# Fitting a minibinder to a DUF2255 family protein

The target was a DUF2255 family protein from Streptomycetaceae.

Target sequence: MTTPIGPVVLFDDDYHMYVLPDRASAEAWWEMPDDYALGFDALARPLRMTGEPHQVTLELSGDQSAEADLRRLVADHYQRFLPGQAPPRGSDLSEFVAGLPVEGE

Starting binder sequence: LRRRARAFLADLEALGLEGRSAVVAAARQLRKVIKGESSARDSRLRFAIALEKLARHLPHNPRMQAVVRRYSQ

Predicted starting complex, target first:
Amino acid sequence: MTTPIGPVVLFDDDYHMYVLPDRASAEAWWEMPDDYALGFDALARPLRMTGEPHQVTLELSGDQSAEADLRRLVADHYQRFLPGQAPPRGSDLSEFVAGLPVEGE
Amino acid sequence: LRRRARAFLADLEALGLEGRSAVVAAARQLRKVIKGESSARDSRLRFAIALEKLARHLPHNPRMQAVVRRYSQ
């Protein structure tokens, strides 16, 4: 059984990005499953969300890295919502994910 | 509820805290209430979620907590 590895990068249906430190934190953060578009774990593996309001579950929906998709969605987020800021530049996936602004402490 | 959501969103935007994910998330819930595409039950839930998100994640910001108190009634 494989579990999502933190940080977890989630996108809502307006493609706002939320970066949470682990699966449990992301599940506690997200309230309305109908607002979920897609998400990725630290290895850029896609995540699906199921459940009820305030009781959502994140699970791997595939075990292959979707790194190009993650990088594109992150870049789109910065372009749309954080003009004047640049996404992490690292060519290594772990460096890229580590540079994302994790919510909370 | 939609009129209150518009007022709440305006007060929230006036605080200028859009860099906080909790504020982004709360504002998004209020915009969905304003659009009127959710059921009455879901709209009430979204409004409550906006309040809860702000109360939980900005507990020591007195201007934000004043806004939360205003719209909790």

All structures and binding outcomes described here were predicted by computation, not measured.

## Charged side chains on the second and third helices

The first mutant combined E52Q and K53I in the binder's third helix. E52 had only grazed target H54, whereas K53 lay against target W29, hydrogen-bonded to its backbone and formed a salt bridge with target E31. The pair scored far below the starting design, which remained the current lead. No reliable binding pose emerged. Losing the lysine's amino group was a plausible cause, though the mutations were not separated.

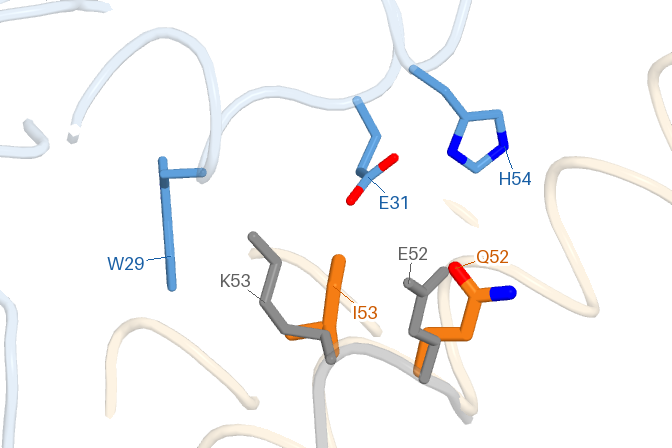
K53I and E52Q near target W29, E31 and H54, with old side chains gray, new ones orange and target residues blue. Each close-up shows one of several predicted models, with close polar atoms joined by dashes; the description keeps to bonds found in a majority of the models.

K32V, in the second helix, replaced a lysine that paired with target D13 and rested against target D35. It was computed to be strongly unfavorable, and the binder's placement became uncertain. A short, uncharged valine presumably had little to offer these carboxylates.

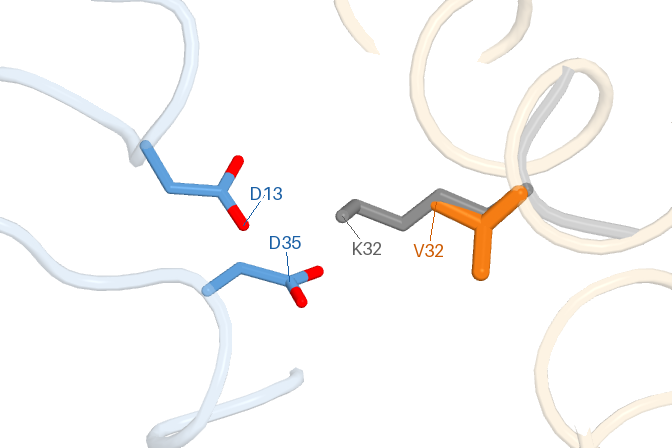
K32V beside target D13 and D35.

R28T and K53Q came together. Binder R28 had formed salt bridges with target D12, D13, D14 and D35, while binder K53 held target W29 and E31. This mutant was far inferior by the score and lacked a dependable pose. Both replacements were polar but neutral, suggesting that polarity could not stand in for charge at one or both sites.

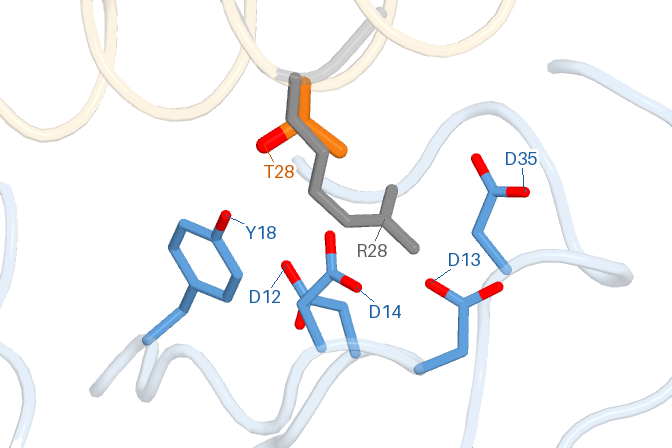
R28T among target D12, D13, D14, Y18 and D35.

K32G removed the side chain that met target D13 and D35, and the accompanying I49A shortened a third-helix residue nestled against target E31, M32 and H54. Together they were expected to hurt badly. The complex could not be modelled with confidence; lost charge, lost packing and glycine's tendency to loosen helices might each have contributed.

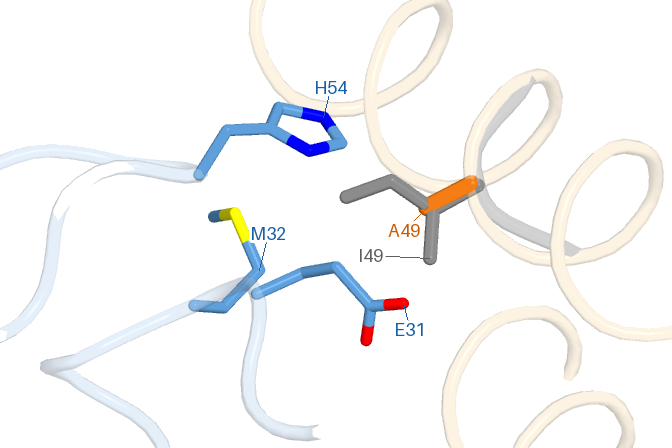
I49A facing target E31, M32 and H54.

I49L exchanged that same isoleucine, against target E31, M32 and H54, for its isomer. It scored about level with the current lead and was not kept. Leucine touched the same residues, as its similar size would suggest. Elsewhere, binder K32 took over a salt bridge to target D35 from binder R28, among other shifts that brought no net gain.

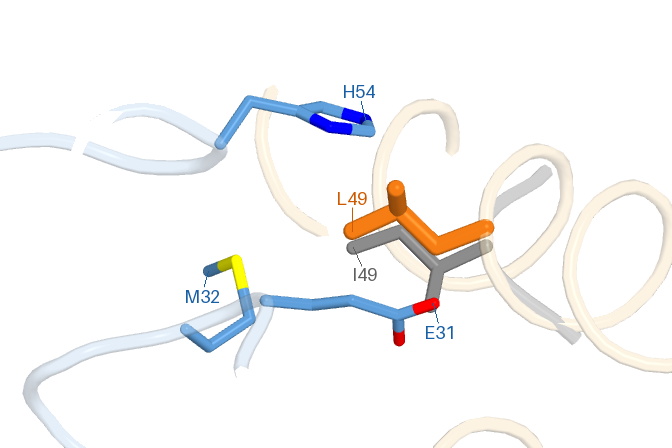
I49L against target E31, M32 and H54.

## The second helix and the loop before it

G19R altered a binder loop residue with no lasting target contact, while S21N replaced a second-helix serine that touched target W29 and hydrogen-bonded to target E103. The mutant scored above the starting design and became the current lead, carrying both mutations forward. N21 retained the serine's partners, added a hydrogen bond to target H16 and lay against target Y18 and E103. R19 found no stable partner. The asparagine's amide offered a visible explanation, but extra positive charge on a binder facing an acidic target could also have helped.

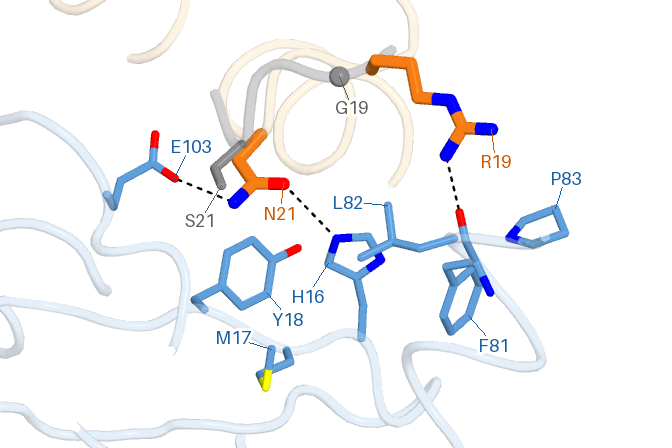
S21N and G19R, with target residues including H16, Y18 and E103.

R28V removed the arginine that now paired with target D12, D13 and D14. The mutation was computed to be unfavorable. Valine settled against target H16, and binder N21 lost its hydrogen bond to that histidine. New nonpolar contacts from binder V24 and A25 apparently could not repay the missing salt bridges.

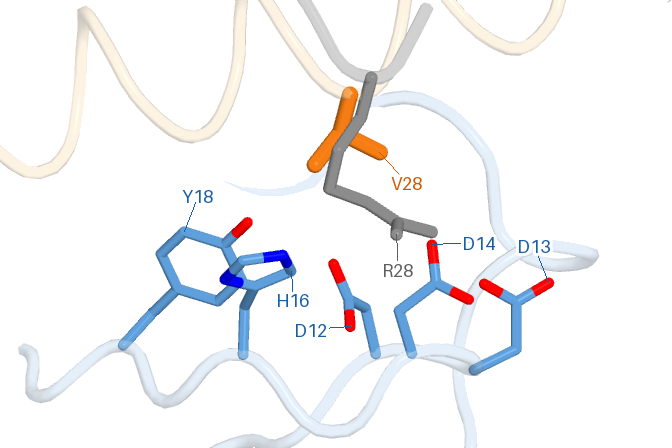
R28V near target D12, D13, D14, H16 and Y18.

## The third helix and its neighbors

L51I changed a third-helix residue that had no sustained contact with the target. Superior by the score, this mutant became the current lead. Isoleucine also stayed out of the interface. A close approach between the negative charges of binder E52 and target E31 disappeared, but the contacts did not clearly explain the gain.

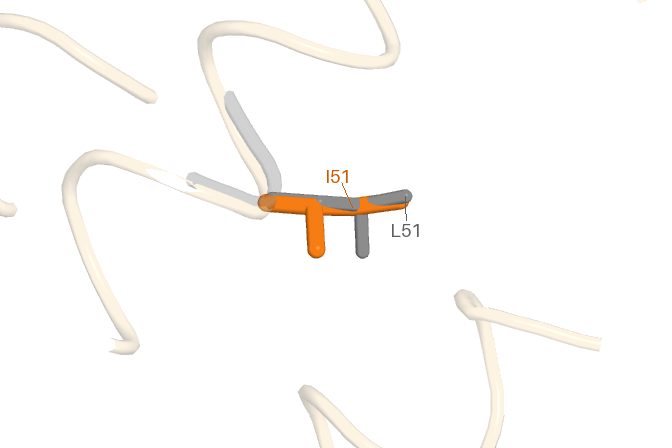
L51I, with no target residue near enough to be drawn.

R46L replaced a third-helix arginine that lay along target M32 and formed a salt bridge with target D35. It scored far below the current lead, with no trustworthy pose. Leucine could in principle pack against methionine, so the lost charge pairing or reach was the likelier problem.

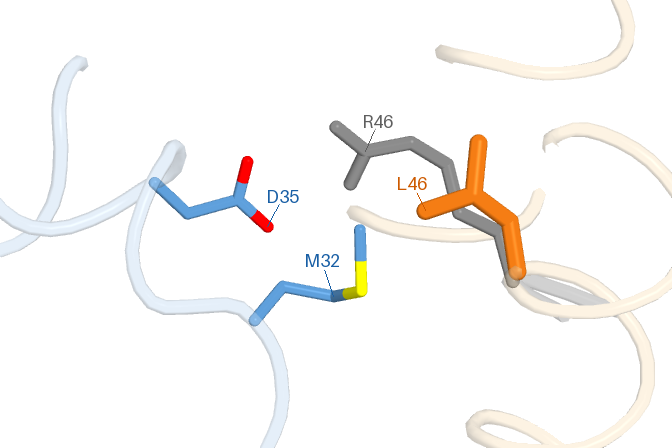
R46L beside target M32 and D35.

K53R kept the positive charge at the position that engaged target W29 and E31. It was expected to hurt severely, and the binding geometry was left unresolved. Charge alone seemed insufficient: arginine's broad, flat guanidinium may not have fitted where lysine's compact tip met both backbone and carboxylate.

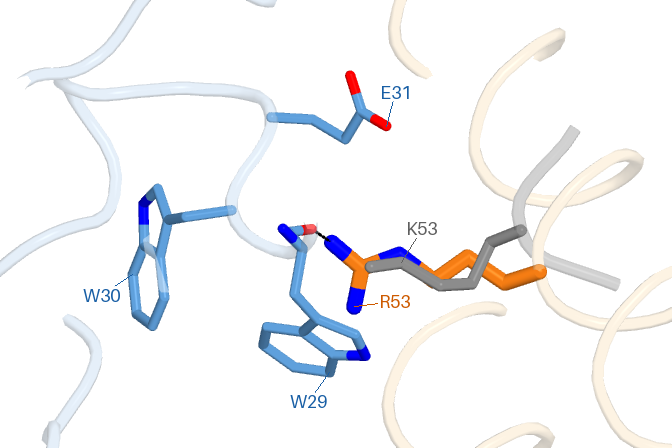
K53R near target W29, W30 and E31.

A22F enlarged a second-helix alanine that only brushed target W29 and E103, while K53I again removed the lysine bound to target W29 and E31. The combination was computed to be highly unfavorable and gave no convincing complex. Because every earlier mutant lacking K53 had also fared poorly, the phenylalanine's own effect remained unknown.

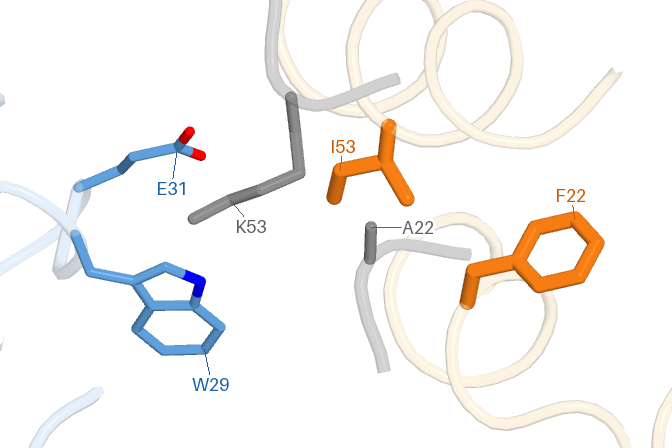
K53I and A22F around target W29 and E31.

R28V and R46V together replaced the arginine at target D12, D13 and D14 and the one at target M32 and D35. By the score, the result was greatly inferior. The binder had no well-defined position, whereas R28V alone had retained one in an earlier lead, suggesting that losing R46 added to the damage.

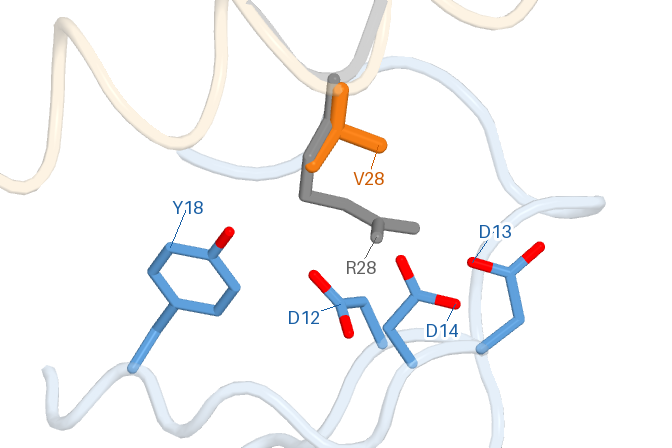
R28V facing target D12, D13, D14 and Y18.

## Nonpolar contacts at target M32 and H16

I49Y put an aromatic ring in place of the isoleucine touching target E31, M32 and H54. It scored far above the current lead and succeeded it. Tyrosine kept those partners and extended to target P53. Around it, binder Q29 switched its hydrogen bond from target D35 to E31, and binder D42 came against target M32 as binder L45 lost that contact. Since leucine had made little difference here, the ring's greater reach and flat surface probably filled the site better.

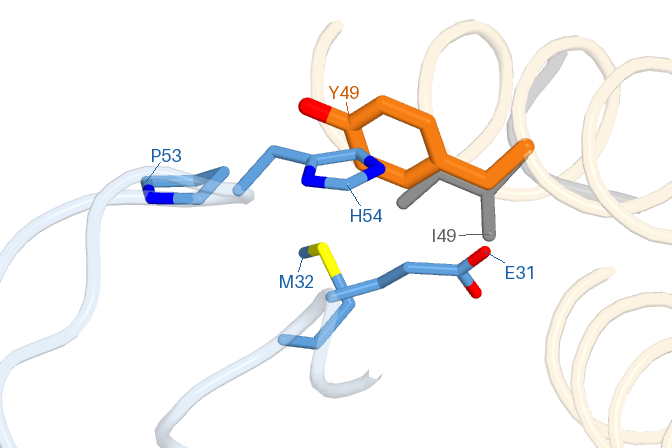
I49Y against target E31, M32, P53 and H54.

V24N introduced an amide where a second-helix valine had rested on target H16. The change was computed to be very unfavorable. Asparagine only skimmed target H16 and Y18, and binder N21 lost its hydrogen bond to H16. The valine's nonpolar surface had likely suited the histidine ring and steadied the neighboring bond.

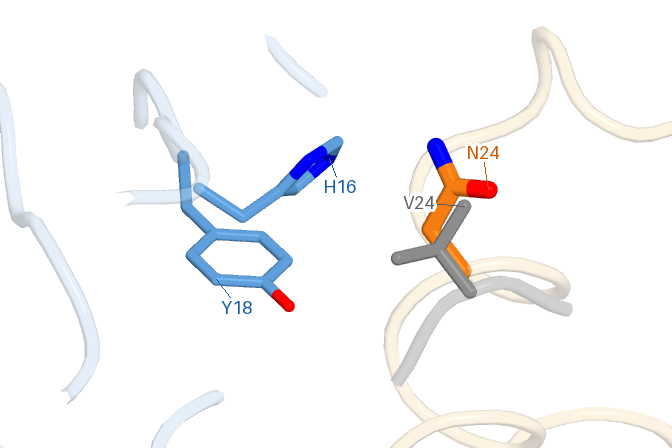
V24N beside target H16 and Y18.

## Salt bridges to target D35 and E31

R46K substituted another cation for the arginine at target M32 and D35. This mutant scored far below the current lead and could not be placed reliably. The site appeared to need arginine's length or its spread of hydrogen-bond donors as well as its charge.

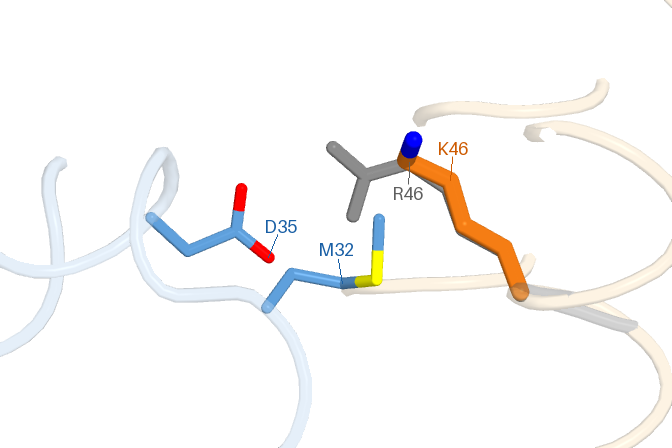
R46K near target M32 and D35.

K53V put a short, branched side chain in place of the lysine spanning target W29 and E31. It was expected to hurt greatly, and no credible pose was found. Valine's side chain could supply neither the hydrogen bond nor the salt bridge, consistent with a specific need for lysine.

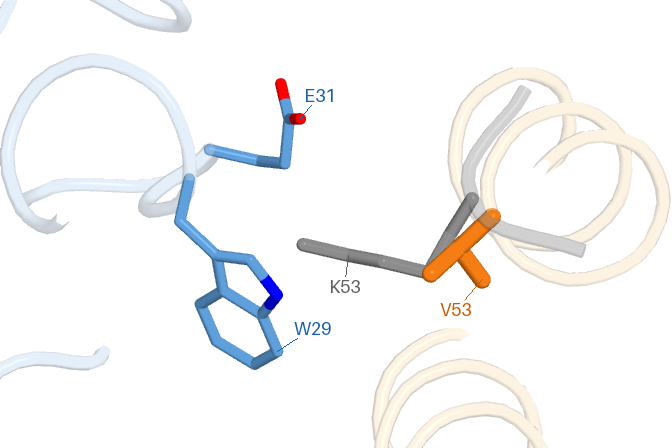
K53V facing target W29 and E31.

R46L was tried again, now alongside Y49, removing the arginine that still met target M32 and D35. It was once more far inferior by the score, with an uncertain binding mode. The tyrosine's packing apparently had not made the arginine dispensable.

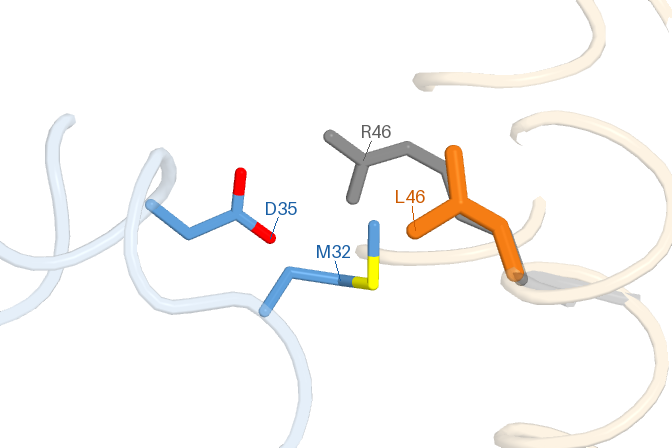
R46L next to target M32 and D35.

## The interface as a whole

The best design carried G19R, S21N, I49Y and L51I. It scored far above the starting binder, and its interface was predicted with confidence.

Final binder sequence: LRRRARAFLADLEALGLERRNAVVAAARQLRKVIKGESSARDSRLRFAYAIEKLARHLPHNPRMQAVVRRYSQ

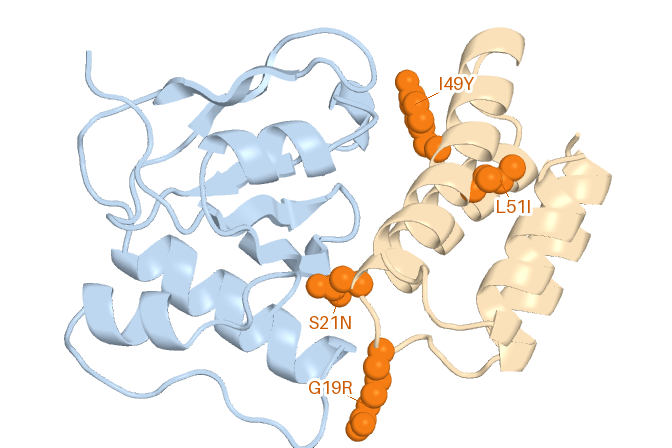
The whole final complex, with the target pale blue, the binder pale orange and side chains that differ from the start as orange spheres.

The predictions favored positive side chains matched individually to the target's acidic residues. On the binder's second helix, R28 met target D12, D13 and D14, and K32 met target D13 and D35. On its third helix, position 46 called for arginine against target M32 and D35, and position 53 for lysine against target W29 and E31.

Around these charges, the predictions favored tyrosine at binder position 49, reaching across target M32, P53 and H54, and a small nonpolar residue such as valine at 24, against target H16. Asparagine at 21 supplied hydrogen bonds to target H16 and E103, although its effect was never separated from that of G19R, and isoleucine at 51 was preferred for no clear reason. The changes to avoid were neutralizing the interface's key cations, exchanging lysine and arginine at 46 or 53, and placing a polar amide at 24.